The target is the protein-export chaperone SecB from Alteromonadales.

Target sequence: MTTAPQKKIALSKIYTKDVSCESPKGVKILLAPLNKPTVVVNVGGKTERITETAWEVELSITVTLKSDDSPMFLVEIYQGGLFECHGLSNEELHRVLNTDCMEIIFPYARETIDSLAVKSGFPPVALQPVDFSAIYNQALSERELES

Starting binder: GSLAFNLKEVRMFSDADAFGKDYKKPISPDEFFKDEETKELVEKWLKGEISSSEAAKKLKEKLKEDGILLFFYEDENGNEQTAFVQLNELEFKQ

Here is the predicted structure of the unmutated complex.
Amino acid sequence: MTTAPQKKIALSKIYTKDVSCESPKGVKILLAPLNKPTVVVNVGGKTERITETAWEVELSITVTLKSDDSPMFLVEIYQGGLFECHGLSNEELHRVLNTDCMEIIFPYARETIDSLAVKSGFPPVALQPVDFSAIYNQALSERELES
Amino acid sequence: GSLAFNLKEVRMFSDADAFGKDYKKPISPDEFFKDEETKELVEKWLKGEISSSEAAKKLKEKLKEDGILLFFYEDENGNEQTAFVQLNELEFKQ
Repeated sequence: MTTAPQKKIALSKIYTKDVSCESPKGVKILLAPLNKPTVVVNVGGKTERITETAWEVELSITVTLKSDDSPMFLVEIYQGGLFECHGLSNEELHRVLNTDCMEIIFPYARETIDSLAVKSGFPPVALQPVDFSAIYNQALSERELES
Repeated sequence: GSLAFNLKEVRMFSDADAFGKDYKKPISPDEFFKDEETKELVEKWLKGEISSSEAAKKLKEKLKEDGILLFFYEDENGNEQTAFVQLNELEFKQ
């Protein structure tokens, strides 16, 4: 094959680590259309080495659907992904885990949030994509990487 | 007490609508951990003892800042780790 080692990133498992869902107003709110609806979102993430070559990426998302500034539906999800990583320098590895890997697992978290919204009697939230690459690449370019 | 992890760097990004495109200056670990309550809060969050949304709320109250915090640290086993949390709530019209 080639003379260079092959770089490889593979999602080996994807899983919901934890999820909570609440509809604090009960069924009465479903009787009327939402008024001035807004969606409030918080995002967090973590990475953790599991073995020499395996890493867990965790994306946390909290979503609150509000109507008239009052919470109608709340969900908090911790989305996990286990990635096998080979042939990457330390700098490449941290970049990929915090950008590509977060982007890979985000749609699974988004799907779960939308499914829970629908099952709770609300429209899907349809979260906008998060630009994890913009966040991490900005930080990396300013950090001055030393090896 | 001392932390179970070794904080290497903290960065803050102020433009949540642009998903962190506007960068604020790095915060030194000594400045960030100047009070013990902040230190304990971050340690609890990284250990999973409090949620990301709870950590975001409490950190925002203490820092009085909006944006995304990005942490580079070593865990208690010496493994390099990364974590981030968004301090402010993002609001979108439906």

Every structure and binding outcome here comes from a computed prediction, not a measurement.

## Step 1: E9Q and S53D

The binder's Glu9 forms a salt bridge with target Arg143, and its helical Ser53 rests against target Thr62. What do E9Q and S53D together do to binding?

Predicted binding suffers, so the starting design remains the incumbent, the best so far. The variant cannot be placed with confidence. Losing the salt bridge or adding an acid near target Glu76 could each be responsible.

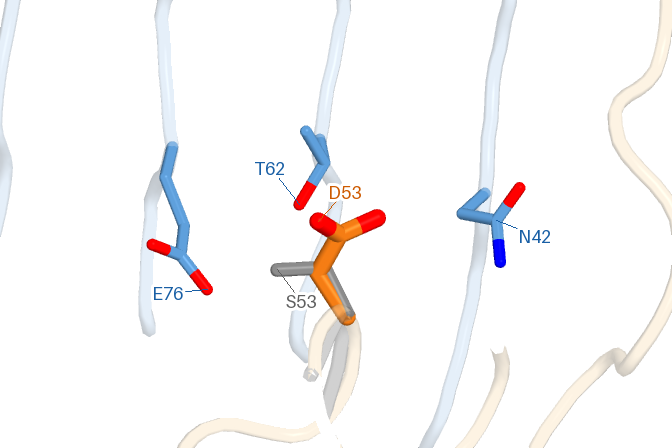
S53D near target Asn42, Thr62 and Glu76, with the old side chain gray, the new one orange and target residues blue. Each close-up shows one of several predicted models, with close polar atoms joined by dashes; the text goes by what most predictions agree on, which may be fewer bonds.

## Step 2: L87T and E89A

In a binder loop, Leu87 has no lasting contact with SecB, while Glu89 lies against target Val40. Would L87T with E89A make a poorer binder?

Yes, a poorer one is predicted, with no reliable binding position. Alanine may be too short to cover Val40, or threonine may unsettle the loop.

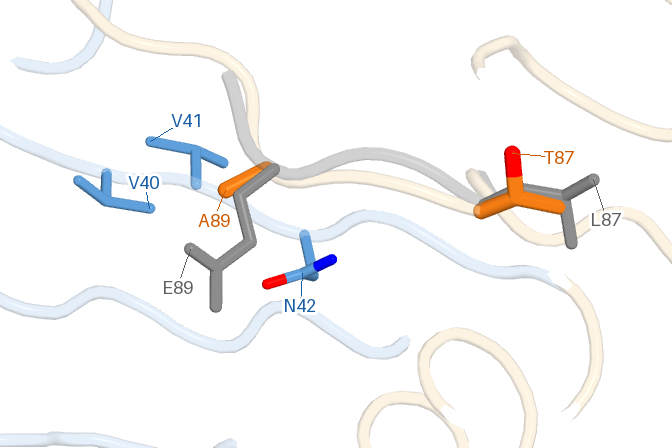
L87T and E89A with target Val40, Val41 and Asn42.

## Step 3: W45D

Trp45, in the binder's second helix, hydrogen-bonds through its backbone to target Lys46. Does the W45D variant outperform the incumbent?

No, it underperforms in the prediction. The backbone bond persists and binder Arg11 gains a salt bridge to target Glu146, but binder Glu80 loses its hydrogen bonds to target Asn90 and His94. The large ring may help hold the binder in shape, a job aspartate would do poorly.

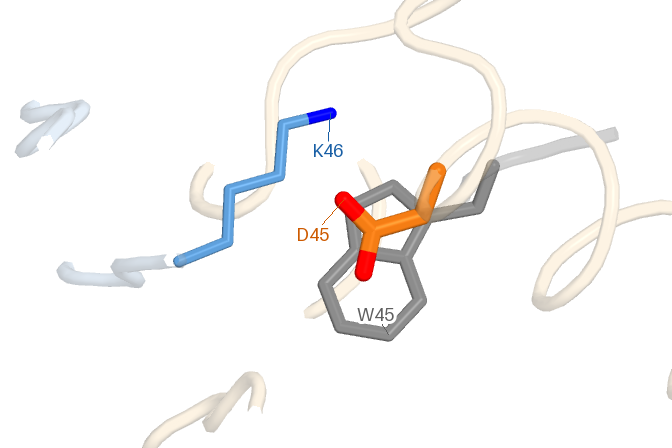
W45D beside target Lys46.

## Step 4: S51D

The binder's loop residue Ser51 only grazes target Glu76 and Tyr78. Does binding survive S51D intact?

No, it is predicted to weaken. Asp51 reaches Tyr78 but brings a negative charge close to Glu76, and repulsion between the acids is a likely cost. Binder Glu80 also loses its hydrogen bond to target His94.

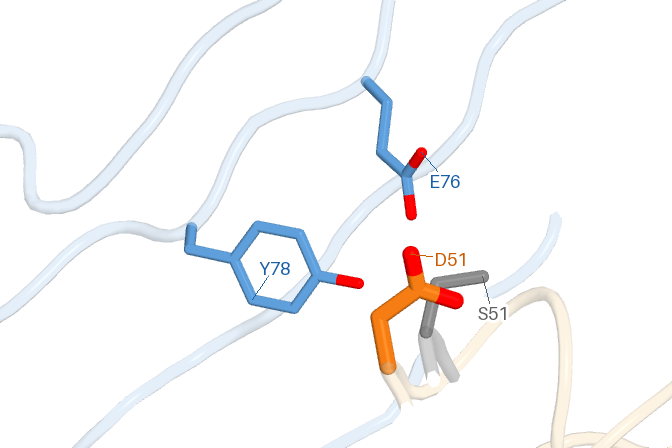
S51D with target Glu76 and Tyr78.

## Step 5: L46E and A56M

Two helical binder residues sit at the fringe of the interface, Leu46 brushing target Lys46 and Ala56 brushing target Asn42. How do L46E and A56M affect binding?

The predicted effect is unfavourable, and the model finds no trustworthy placement. Glutamate might be expected to suit the nearby lysine, and methionine might crowd the target's strand, but without a structure neither idea can be checked.

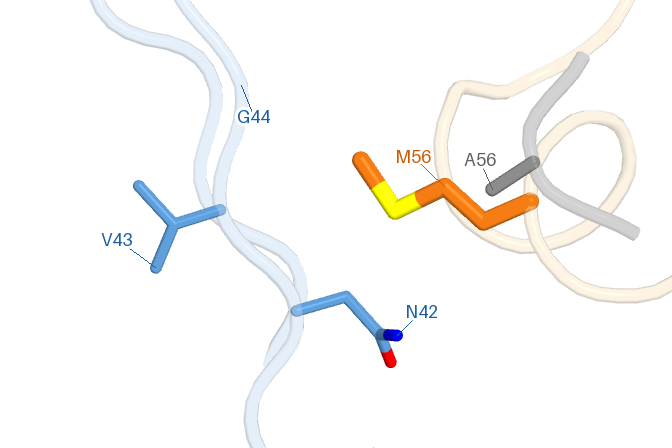
A56M near target Asn42, Val43 and Gly44.

## Step 6: S52F and L90I

Ser52, in the binder's third helix, hydrogen-bonds to target Ser60 and, through its backbone, to Tyr78. Binder Leu90 pairs backbone to backbone with target Val41. Suppose S52F and L90I were present: would binding be poorer?

No, it is predicted to be better, and both edits enter the incumbent. Phe52 gives up the bond to Ser60, keeps the one to Tyr78, and spreads over target Asn42, Val43, Gly44, Ser60 and Tyr78. Ile90 preserves the strand pairing. Glycine and serine probably leave room on the sheet for a ring, while isoleucine generally suits strands, so either edit may contribute.

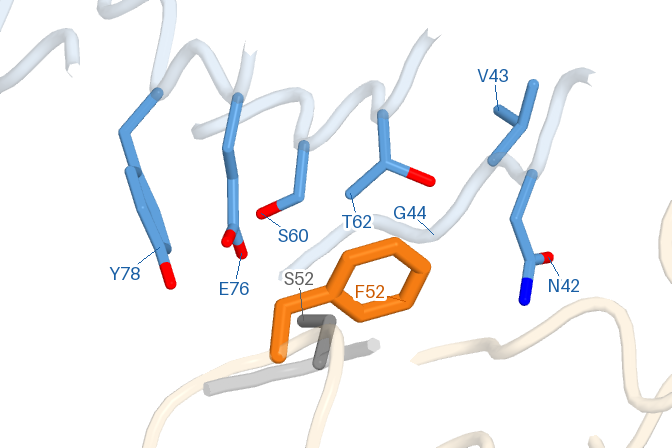
S52F with target Asn42, Val43, Gly44, Ser60, Thr62, Glu76 and Tyr78.

## Step 7: P29I

Pro29 lies in a binder loop and makes no consistent contact with SecB. Is it fair to say that P29I outperforms the incumbent?

Yes, by a wide predicted margin, and P29I is carried forward. Ile29 has no consistent contact either. However, binder Tyr23 now meets target Ala134 and Ile135, binder Lys25 meets Glu142, and binder Arg11 no longer sits near the like charge of Arg143. The effect seems indirect: replacing the rigid proline may let the loop settle against the target's last helix.

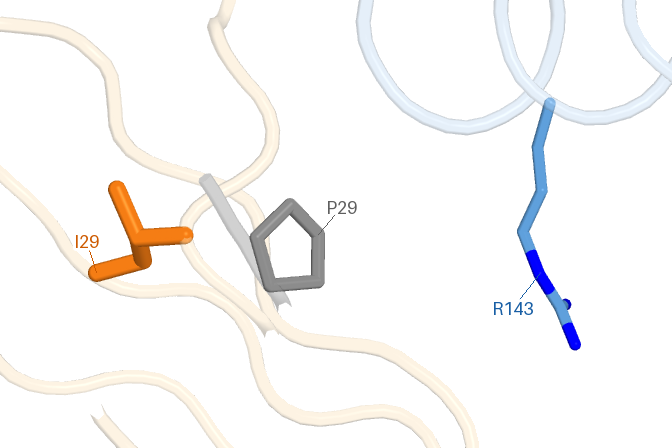
P29I with target Arg143.

## Step 8: S51L and F84P

Binder Ser51 skims target Glu76 and Tyr78. Phe84, in the binder's third strand, pairs with target Gly45 and nestles among Val43, Gly44, Leu59, Met102 and Phe132. Does binding come through S51L and F84P intact?

No, it weakens sharply in the prediction, and the incumbent stays. Leu51 touches Tyr78. Pro84 keeps a backbone bond to Gly45 but no longer reaches Val43, Gly44 or Leu59, and binder Phe19 leaves its patch on the target. Underfilling the hydrophobic pocket is a plausible cause, though Leu51 may share the blame.

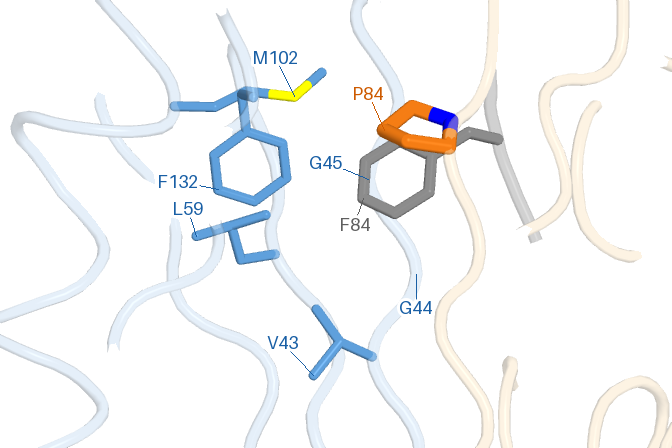
F84P among target Val43, Gly44, Gly45, Leu59, Met102 and Phe132.

## Step 9: P26R and V85G

The binder's loop residue Pro26 leans on target Glu142, and its strand residue Val85 lightly touches target Val43 and Gly44. What is the effect of P26R with V85G?

Predicted binding suffers greatly, and no dependable complex emerges. Glycine could loosen the strand that carries Phe84, and arginine could reshape the loop, but the two effects cannot be separated.

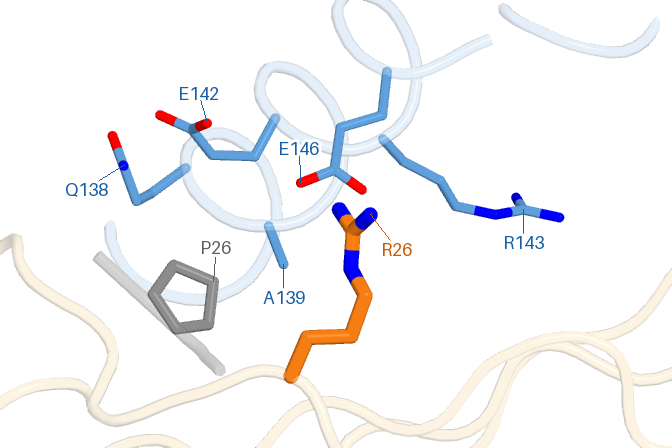
P26R, with the variant laid onto the earlier design's pose, near target Gln138, Ala139, Glu142, Arg143 and Glu146.

## Step 10: R11K and Q94N

Arg11, in the binder's first strand, forms a salt bridge with target Glu146. Its terminal Gln94 shares a backbone bond with target Pro37 and lies along Pro37, Thr38 and Val39. Would R11K and Q94N leave the binder poorer?

Yes, far poorer by prediction. Lys11 retains the salt bridge and touches target Arg143, while Asn94 abandons its former partners for target Pro123. This suggests that the end of the paired strand has slipped, although neither edit is tested alone.

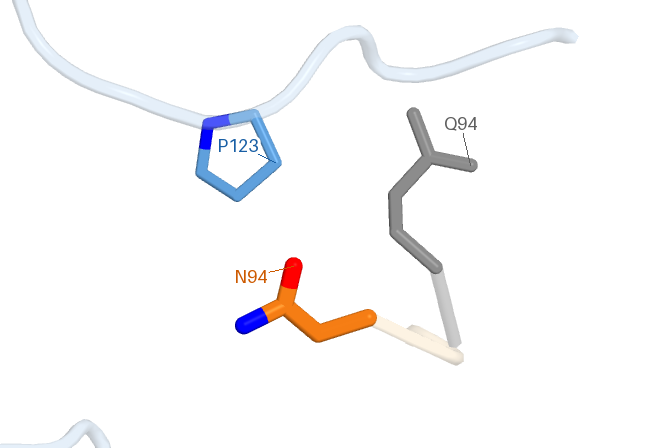
Q94N near target Pro123, with the old binder laid onto the new pose.

## Step 11: F72Y

Phe72, in the binder's second strand, rests against target Arg143. Does F72Y outperform the incumbent?

No, it is predicted to fall far short. Tyr72 holds no regular contact with SecB, binder Lys25 leaves target Glu142, and binder Thr82 leaves target Tyr136. The added hydroxyl may be hard to accommodate here, disturbing the fit along the target's helix.

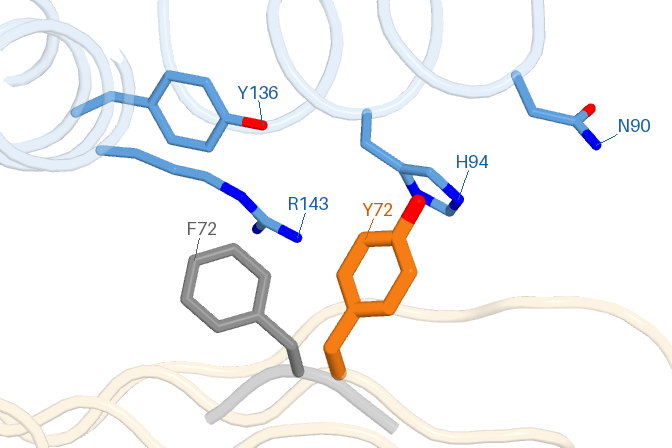
F72Y with target Asn90, His94, Tyr136 and Arg143.

## Step 12: E91W

Glu91, in the binder's fourth strand, hydrogen-bonds to target Thr38 and lies across Thr38 and Val40. Does binding survive E91W?

Not intact, as the predicted loss is large. Trp91 merely brushes target Val39, and farther away binder Thr82 loses its backbone pairing with target Thr47. The bulky ring apparently cannot replace glutamate's combination of reach and hydrogen bonding.

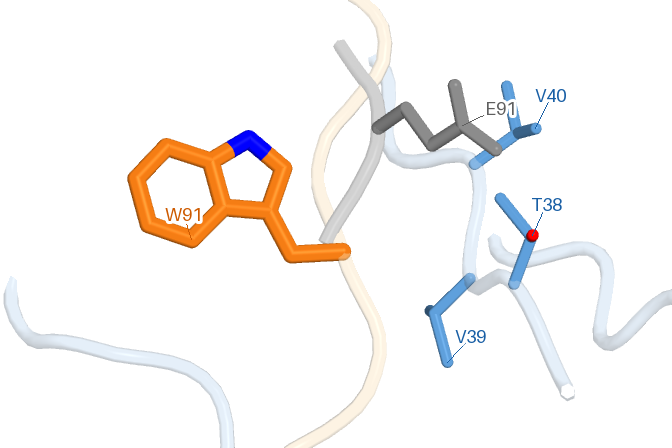
E91W beside target Thr38, Val39 and Val40.

## Step 13: F19K and E91D

The binder's loop residue Phe19 covers target Val41, Gln128 and Val130, while Glu91 engages target Thr38 and Val40. How does binding respond to F19K with E91D?

The predicted response is strongly unfavourable. Lys19 drifts off SecB, and binder Ala18 and Tyr23 lose contacts too. Asp91 only skims target Pro37 and Thr38, and binder Ile90 gains a backbone bond to Val39, hinting at shifted strand pairing. Lysine probably suits the valine patch poorly, and aspartate may be too short; either could drive the loss.

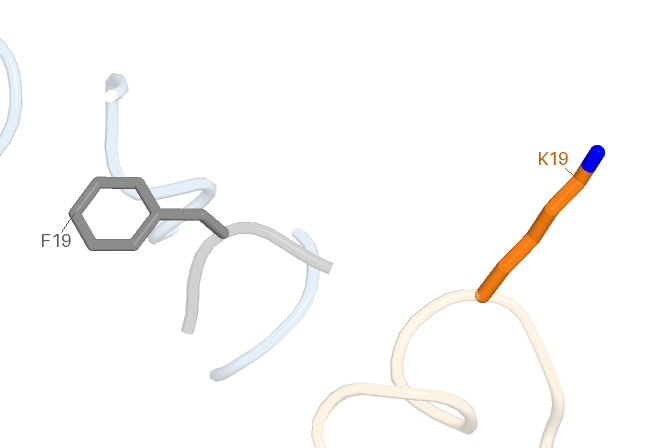
F19K, with the old binder laid onto the new pose and no target residue close enough to draw.

## Step 14: R11W and E89R

Binder Arg11 pairs its charge with target Glu146, and binder Glu89 rests on target Val40. Suppose both R11W and E89R were made: would this be a poorer binder?

Yes, a much poorer one is expected. Trp11 lies against target Glu142, Arg143 and Glu146 but cannot form a salt bridge, and Arg89 makes only glancing contact with Val40 and Val41. Both changes could matter, although step 10 shows that keeping the bridge does not by itself protect predicted binding.

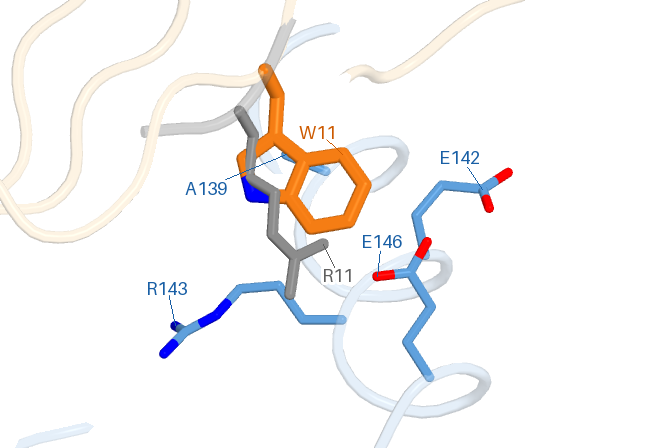
R11W with target Ala139, Glu142, Arg143 and Glu146.

## Step 15: F92W

Phe92, in the binder's fourth strand, pairs its backbone with target Val39 and sets its ring against Val41. Can F92W be said to outperform the incumbent?

No, it underperforms badly in the prediction. Trp92 keeps the backbone bond but trades Val41 for Val39, Leu127 and Gln128, while binder Ala18, Phe19 and Tyr23 each lose a contact. The larger ring may be crowding that neighbouring loop.

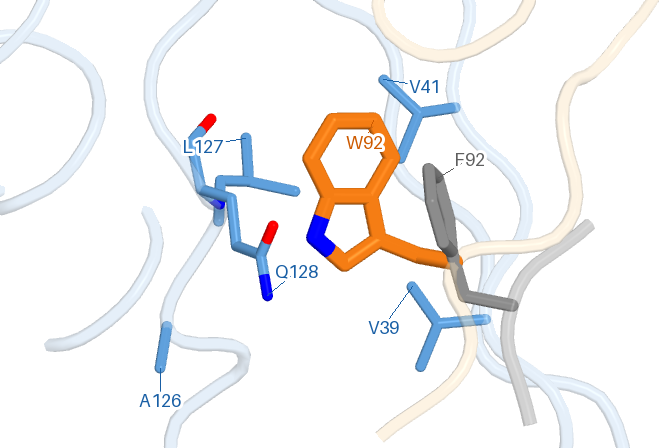
F92W among target Val39, Val41, Ala126, Leu127 and Gln128.

## What SecB wants from a binder

The best design carries P29I, S52F and L90I, and is predicted to bind far better than the start, with a confidently modelled interface.

Final binder: GSLAFNLKEVRMFSDADAFGKDYKKPISIDEFFKDEETKELVEKWLKGEISFSEAAKKLKEKLKEDGILLFFYEDENGNEQTAFVQLNEIEFKQ

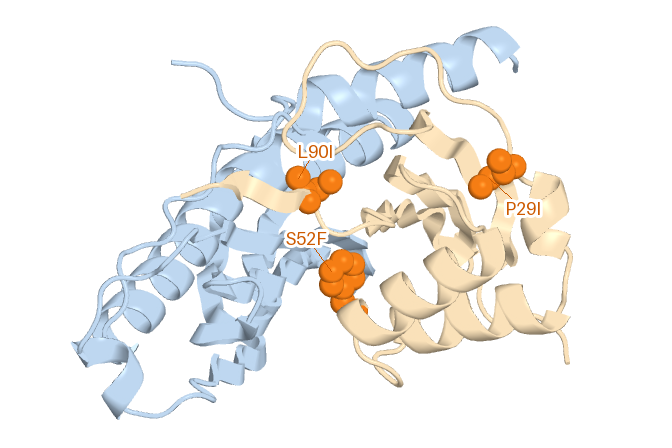
The final complex, with the target pale blue, the binder pale orange and side chains that differ from the start as orange spheres.

The predictions favour a binder that extends the target's sheet, with binder Thr82, Phe84, Gln86, Ile90, Phe92 and Gln94 making backbone bonds along target Pro37 to Thr47. Phenylalanines cover the surrounding surfaces: Phe84 by target Met102 and Phe132, Phe52 over Gly44 and Ser60, and Phe19 and Phe92 at Val41. Position 91 appears to need glutamate's length and its hydrogen bond to target Thr38.

Along the target's last helix, the favoured design places binder Phe13, Tyr23, Ile68 and Leu70 around Ile135, Phe72 against Arg143, and the complementary charges of Glu9 and Arg11 at Arg143 and Glu146. Isoleucine is preferred to proline at binder position 29, despite lying outside the interface.

The predictions argue against aspartate at binder positions 45 and 51, tryptophan at 91 or 92, and tyrosine at 72. They also discourage proline or glycine in the third strand and lysine at 19, though that evidence comes only from paired edits.